User: The target is a CBS domain-containing protein from Rhizobium.

Target sequence: MDDAQKTNKPLQTVTRGTFANDVLEIMQRENVSIVVVVDTGAIIGTVTDRDIAMKCLLSGKLPGAITAFDVMTLQPDGCIGKAMRRAELHIME

Starting binder: STRAFFKAQRELLERPLRKELRDFFKEKAKEYKLGLSDAEIERKTEEVLVEFRPDFKEFAERVIKRNNQ

Computed backbone of the complex, before any changes:
């Protein structure tokens, strides 16, 4: 029997200033547990529903009072920093 | 197909960086009076993107796999 194949869910992105409650709404609507945080053309991190839950519980702040940037797992040495440095080298050929 | 899906997701993640690179090359061409054509700017943009494509592919695959669990 061919199991109901898991549907590939499209990536969801948010900006750094997206409030965590809005991120949770996206997660619920799209049935995803992780979203990508983008700022000025760069992937700067990810937010999981666990990140939001833990950060809210530990801080006592409501999800409407904190942002994706506040709760995200930072992507260290982000691609944009390296890419822009590479672009600087390419500008003069 | 699965390949087409992952390619589309990788390209979605690349889009903001592509824009930043394109804008960067346009601004620097203007600043340094380099006279770069639109085609040259696209070529330079693509050259940088290609270098980082494996990283975008790996990242996209990781996120998608987590959401499929």
């Amino acid at each position: 029997m061919d199991d109901a194949q898991k549907t590939n869910k499209p990536l969801q992105t948010v900006t750094r200033g997206t409030f965590a409650n809005d991120v949770l709404e996206i997660m619920q609507r799209e049935n995803v547990s992780i979203v990508v945080v983008v700022d000025t053309g760069a992937i700067i991190g990810t937010v999981t529903d666990r990140d939001i839950a833990m950060k809210c519980l530990l801080s006592g702040k409501l999800p409407g009072a904190i942002t994706a940037f506040d709760v995200m797992t930072l992507q260290p040495d982000g691609c944009i920093g390296k890419a822009m440095r590479r672009a600087e080298l390419h500008i003069m050929e | 197909s699965t390949r087409a899906f992952f390619k589309a997701q990788r390209e979605l993640l690349e889009r903001p960086l592509r824009k930043e690179l394109r804008d960067f090359f346009k601004e620097k061409a203007k600043e340094y009076k380099l006279g770069l054509s639109d085609a040259e700017i696209e070529r330079k943009t693509e050259e940088v993107l290609v270098e980082f494509r494996p990283d975008f592919k790996e990242f996209a695959e990781r996120v998608i796999k987590r959401n499929n669990q």

Expert: Every structure and effect described here comes from a computed prediction of the interface, not from measurement.

User: Would you expect T2S to help this binder engage the target?

Expert: No, predicted engagement seems unaffected. Threonine and serine, near the start of the binder's first helix, both just graze target N8, so the lost methyl group probably contributes little. The starting design stays.

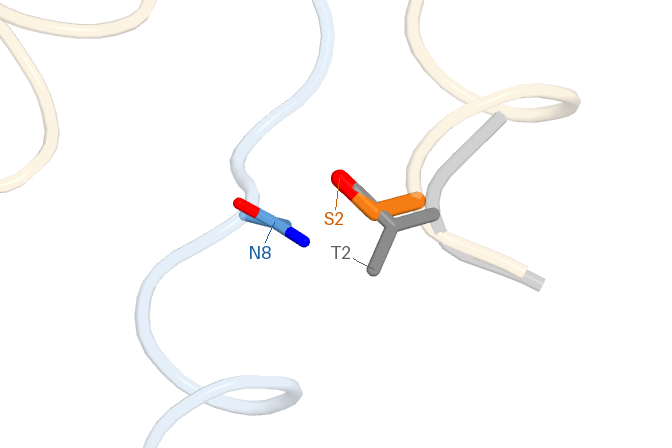
T2S beside target N8, with the old side chain gray, the new one orange and target residues blue. Only one of the repeated predictions is pictured each time, with dashes for its possible hydrogen bonds; the text goes by what most predictions agree on, which may be fewer bonds.

User: Statement: F24M+N67M would impair recognition of the target. True?

Expert: True, predicted recognition is impaired, and the model cannot place the binder reliably. Binder F24, in the first helix, lies against target M84, A87 and E88. Binder N67, late in the second helix, hydrogen-bonds to the backbone of target S33 and I34. Methionine has neither the flat ring nor the polar amide, so either loss could be responsible.

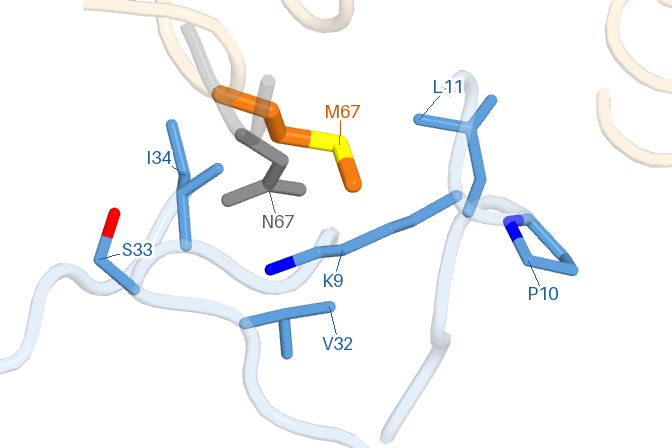
N67M with target K9, P10, L11, V32, S33 and I34.

User: After L21F+F24L, does the binder attach better than before?

Expert: No, it is predicted to attach less well. In the binder's first helix, F21 extends leucine's contact with target M84 to A83 and A87, while L24 keeps A87 and E88 but lets go of M84. Binder L17 and V48 both lose target A83. Moving the ring may unsettle the neighboring packing, though neither swap is tried alone.

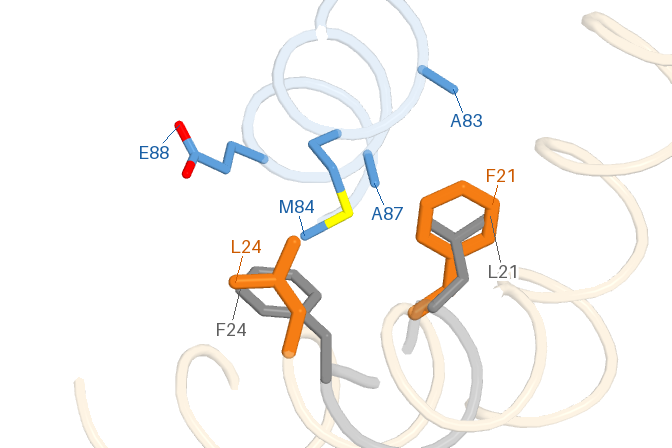
L21F+F24L with target A83, M84, A87 and E88.

User: Would you expect N68S to help engagement?

Expert: No, it looks unchanged in the prediction. Binder N68, at the end of the second helix, hydrogen-bonds to target N8, whereas serine only brushes T7 and N8. That bond appears dispensable, and the starting design remains the best design so far.

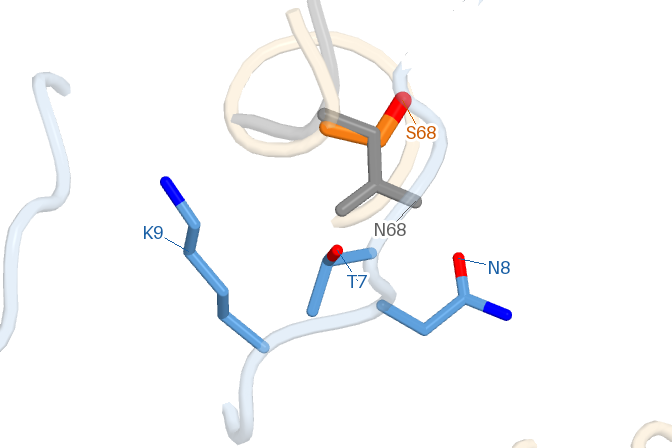
N68S near target T7, N8 and K9.

User: Statement: F52H would impair recognition. True?

Expert: Not true; predicted recognition stays steady. In the binder's second helix, histidine rests against target K82, A83 and R86 just as phenylalanine does. A more polar ring plausibly suits these partly charged surroundings equally well. The swap is not kept.

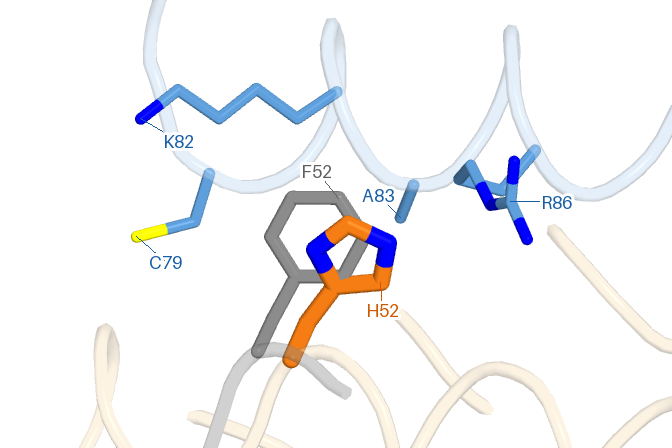
F52H with target C79, K82, A83 and R86.

User: Does the binder attach better after E47I+R66E?

Expert: Yes, it is predicted to attach better. Both swaps are in the binder's second helix. Where E47 only skims target H90, isoleucine settles against it, and E66 keeps arginine's contact with target I34. Binder R43 also gains a hydrogen bond to the backbone of target E93, and binder F52 reaches target C79. Nonpolar cover for the histidine ring could help, but the credit belongs to the pair. Both carry forward in the best design so far.

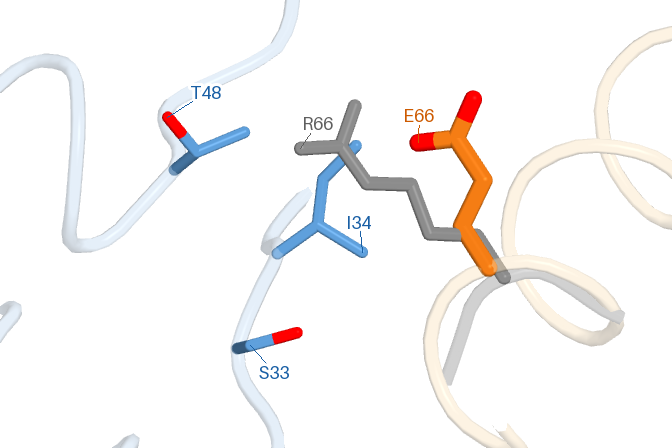
R66E with target S33, I34 and T48.

User: Would you expect Q9I to help it engage the target?

Expert: No, modelled engagement is about the same. Binder Q9, in the first helix, touches target P10 and L11 and hydrogen-bonds to the L11 backbone. Isoleucine retains only the packing against L11. Binder T2 meanwhile gains hydrogen bonding to target T7, which may compensate. Q9 stays.

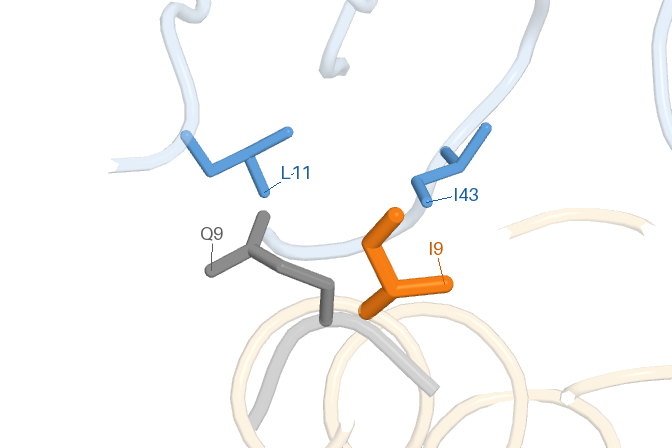
Q9I with target L11 and I43, the old binder laid onto the new pose.

User: Statement: Q9S+E66V would impair recognition. True?

Expert: True, the prediction is poorer. Binder S9 still meets target L11, but loses P10 and the hydrogen bond, while binder V66 keeps the contact with target I34. The bond from binder N68 to target N8 also disappears. Q9I loses the same position 9 contacts harmlessly, so serine's small size or the removal of the charge at 66 may matter instead.

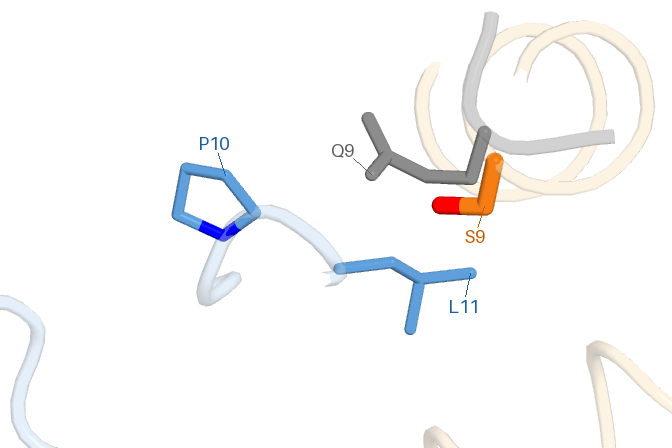
Q9S beside target P10 and L11.

User: After E40Y, does the binder attach better?

Expert: No, predicted attachment is weaker. Binder E40, early in the second helix, has no lasting target contact. Tyrosine reaches target E93 and hydrogen-bonds to its backbone, and binder K44 gains a salt bridge to E93. However, binder R43 loses its bond there, and binder Y32 and L34 lose target M92 and I91, respectively. The ring seems to displace more useful contacts than it adds.

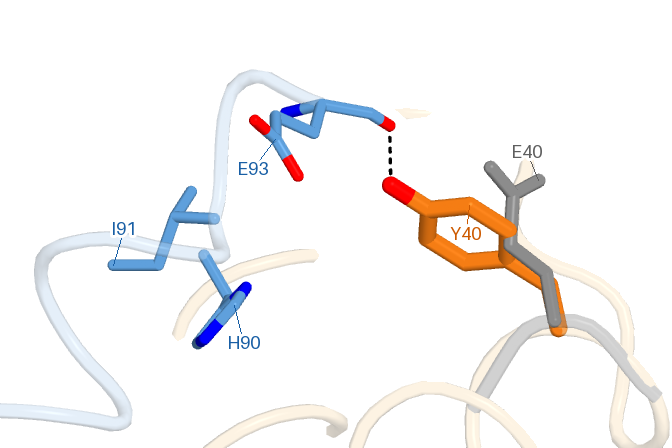
E40Y with target H90, I91 and E93.

User: Would you expect K44M to help engagement?

Expert: No, it should hinder engagement greatly, and the prediction yields no trustworthy placement. Binder K44, in the second helix, hydrogen-bonds to the backbone of target H90 and E93. Lysine's positive tip suits the exposed carbonyls where a helix ends. Methionine is similar in length but cannot donate those bonds, which suggests that they anchor the binder.

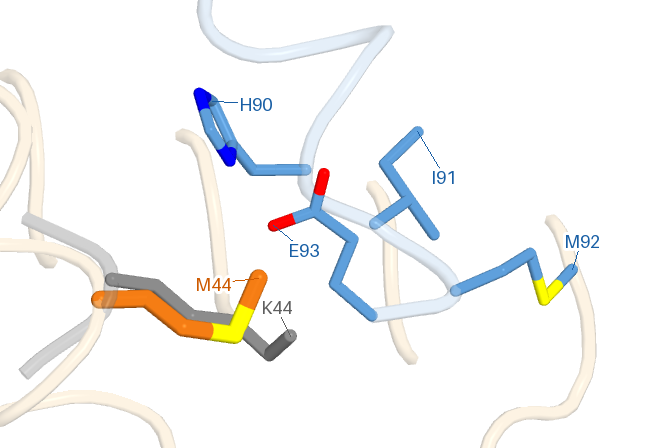
K44M with target H90, I91, M92 and E93, the variant laid onto the earlier design's pose.

User: Statement: I64W would impair recognition. True?

Expert: True, predicted recognition falls sharply. Binder I64, late in the second helix, lightly touches target N8 and K9, and tryptophan merely grazes T7. The losses appear along the binder's first helix, where L13, P16 and E20 part from target V36, V38 and T40, respectively. The bulky ring may disturb how the binder's helices sit on the target.

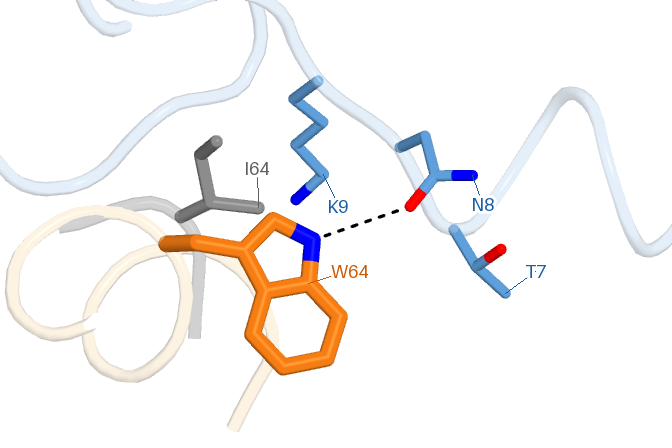
I64W near target T7, N8 and K9.

User: Does F52R make the binder attach better?

Expert: No, predicted attachment is about as before. Binder R52 keeps phenylalanine's contacts with target K82 and A83, gives up C79 and R86, and brings a positive charge close to K82. Binder E51 gains a hydrogen bond to target H90, perhaps offsetting this. As with histidine, the position seems tolerant, but F52 stays.

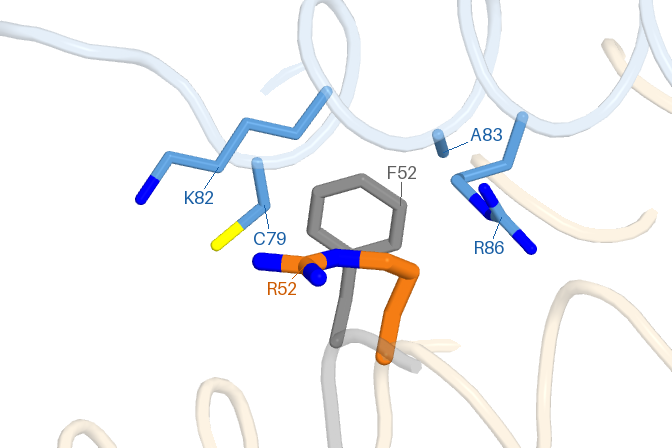
F52R with target C79, K82, A83 and R86.

User: Would you expect L17H+E51K to help engagement?

Expert: No, it should hinder it severely, with no dependable complex predicted. Binder L17, in the first helix, nestles against target I80 and A83, a nonpolar patch ill suited to histidine. Binder E51, in the second helix, forms a salt bridge with target R86, which lysine would be expected to repel. Either swap could account for the result.

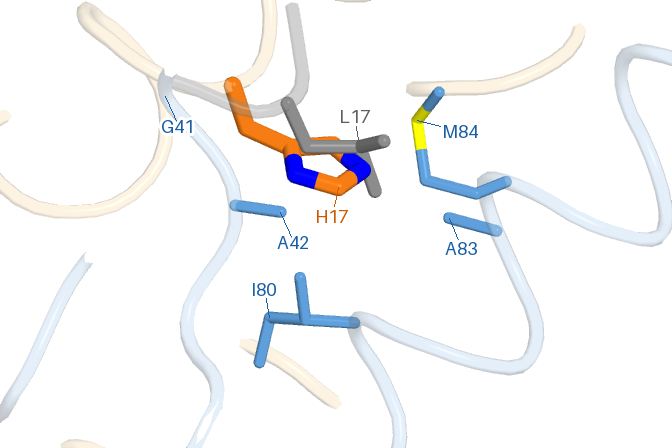
L17H with target G41, A42, I80, A83 and M84.

User: Statement: F6V+F59Y would impair recognition. True?

Expert: True, recognition is predicted to suffer. In the binder's first helix, F6 just reaches target N8, and valine makes no persistent contact. In the second, F59 lies against target V36, I43, T46 and Q75, of which tyrosine keeps only T46. Its hydroxyl may fit poorly on this largely nonpolar surface, though the effects of the swaps cannot be separated.

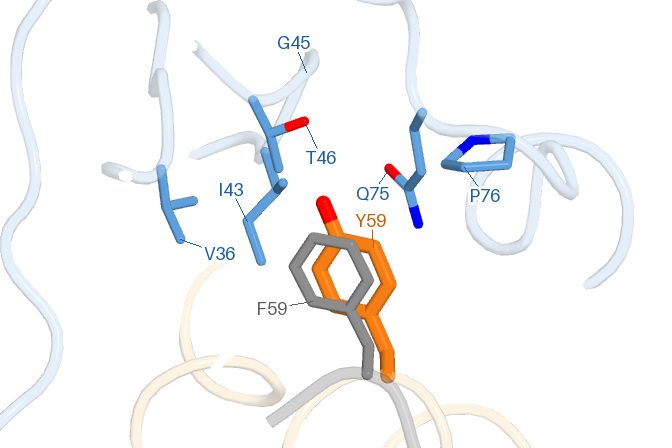
F59Y with target V36, I43, G45, T46, Q75 and P76.

User: After E51D, does the binder attach better than before?

Expert: No, it is modelled to attach about as well. The shorter binder D51 loses glutamate's packing against target R86 but keeps the salt bridge, suggesting that charge matters more than length here. E51 is retained.

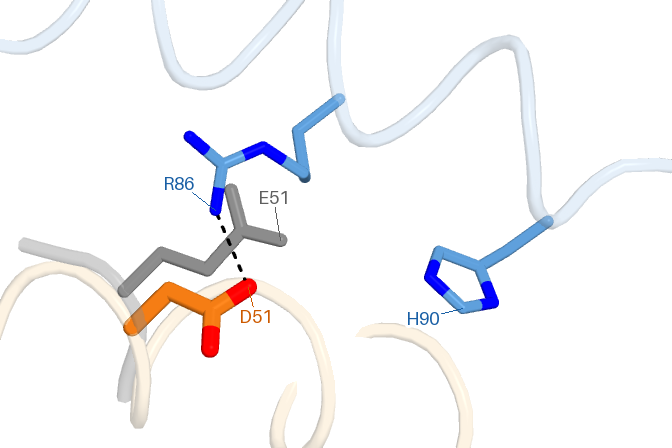
E51D with target R86 and H90.

User: Would you expect K28M+F56Y to help engagement?

Expert: No, it should hinder it, according to the prediction. Binder M28, in the first helix, touches target I91 as lysine does. Binder Y56, in the second, keeps phenylalanine's contact with target I43 and adds C79. Yet binder P16, Y32 and R43 lose their contacts with target V38, I91 and E93, respectively. The pair may nudge the binder out of position, with neither swap singled out.

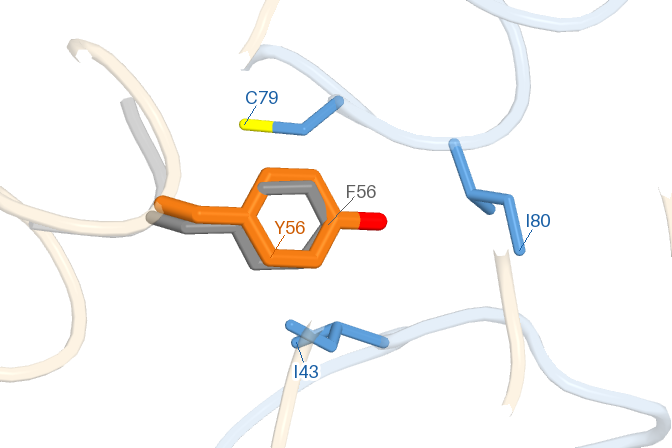
F56Y with target I43, C79 and I80.

User: Statement: A8E+R15K would impair recognition. True?

Expert: Not true; predicted recognition improves greatly. Neither position, both in the binder's first helix, has a stable target contact before or after. Instead the pose shifts: binder F5 leaves target N8, K9 and P10 for L11 and V36, and binder T2 also meets L11. More hydrophobic surroundings for F5 may help, but the contacts do not explain how the swaps cause the move. Both join the best design so far.

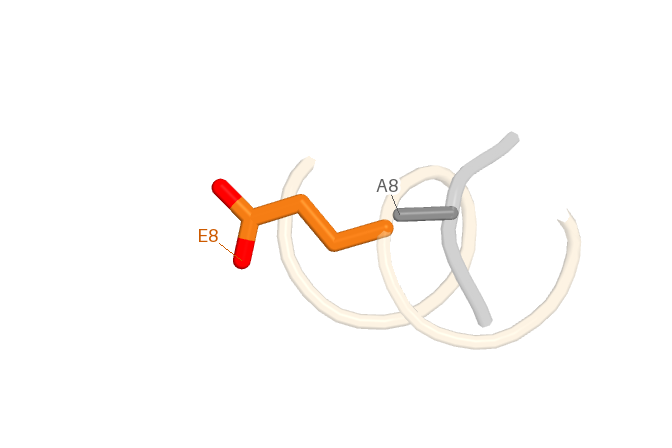
A8E, the old binder laid onto the new pose, with no target residue close enough to be drawn.

User: Does the binder attach better after L13H?

Expert: Yes, its predicted attachment improves. In the shifted pose, binder L13, in the first helix, rests against target P76. Histidine preserves that contact and adds a hydrogen bond to the backbone of target I43. Binder F5 loses target V36, but a ring that can both pack and satisfy a strand's backbone seems worth the trade. L13H carries forward.

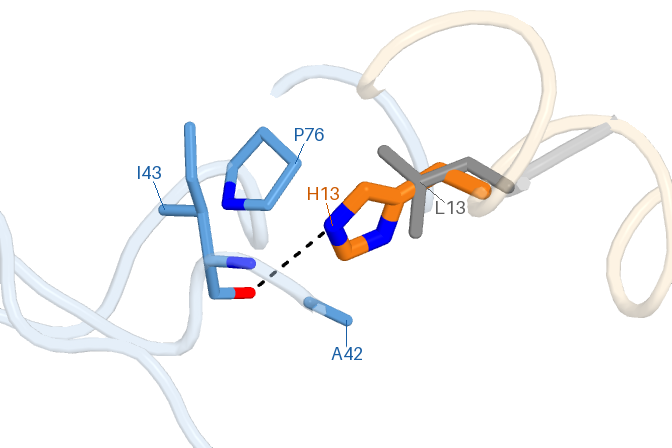
L13H with target A42, I43 and P76.

User: Would you expect E66Q+N67Y to help engagement?

Expert: No, predicted engagement is weaker. Binder Q66 touches target I34 as glutamate does. Binder N67 meets target L11 and hydrogen-bonds to the K9 backbone, and tyrosine extends this to P10, V32 and I34, with further backbone bonding. However, binder N68 and Q69 lose their bonds to target K9, and binder T2 loses L11. The large ring may crowd out its neighbors, or the lost charge at 66 may matter.

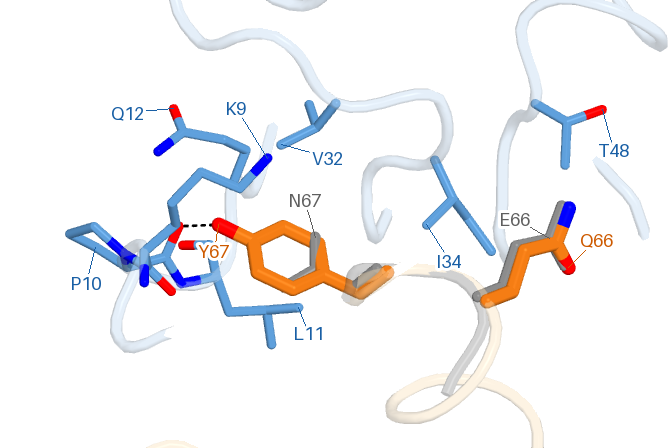
E66Q+N67Y with target K9, P10, L11, Q12, V32, I34 and T48.

User: Which design is best overall, and what does this target want from a binder?

Expert: The best carries A8E+L13H+R15K+E47I+R66E. It is predicted to bind far better than the start, with a confidently modelled interface.

Final binder: STRAFFKEQRELHEKPLRKELRDFFKEKAKEYKLGLSDAEIERKTEIVLVEFRPDFKEFAERVIKENNQ

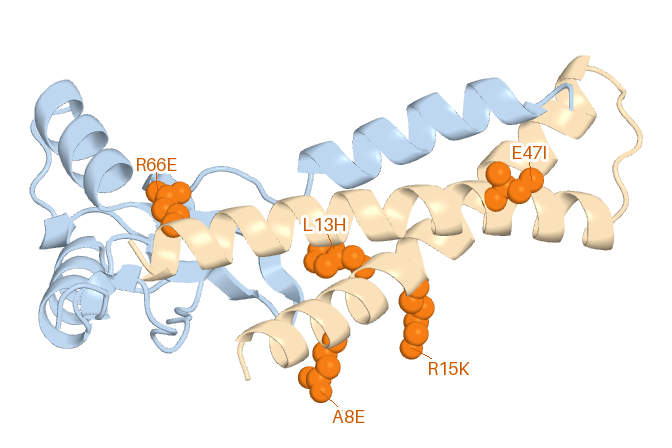
The whole final complex, with the target pale blue, the binder pale orange and side chains that differ from the start as orange spheres.

The predictions favor hydrophobic cover along the target helix from I80 to I91, supplied by binder L17, L21, F24, F25, I47 and V48. They also favor nonpolar rings at binder positions 5, 6, 56 and 59, which together cover target L11, I43 and P76. This rests on modelled contacts and combined swaps, so individual contributions remain uncertain.

The clearest polar preferences are for side chains that bond to the target's backbone: binder K44 at target H90 and E93, and, in the final pose, binder H13 at target I43. Acidic residues at binder 51 and 55 suit the positive patch of target K82 and R86. Binder E8, K15 and E66 are worth keeping, although each arrives in a pair and its role is unexplained. Binder positions 2, 52 and 68 tolerate the swaps tried, at least before the pose shifts.

The predictions argue against removing the hydrogen-bond donor at binder 44 and against large rings at 40 or 64. Less certainly, they disfavor histidine at 17, a positive charge at 51, tyrosine at 56 or 59, and replacing F24 or N67. They favor new contacts that leave the existing anchors in place.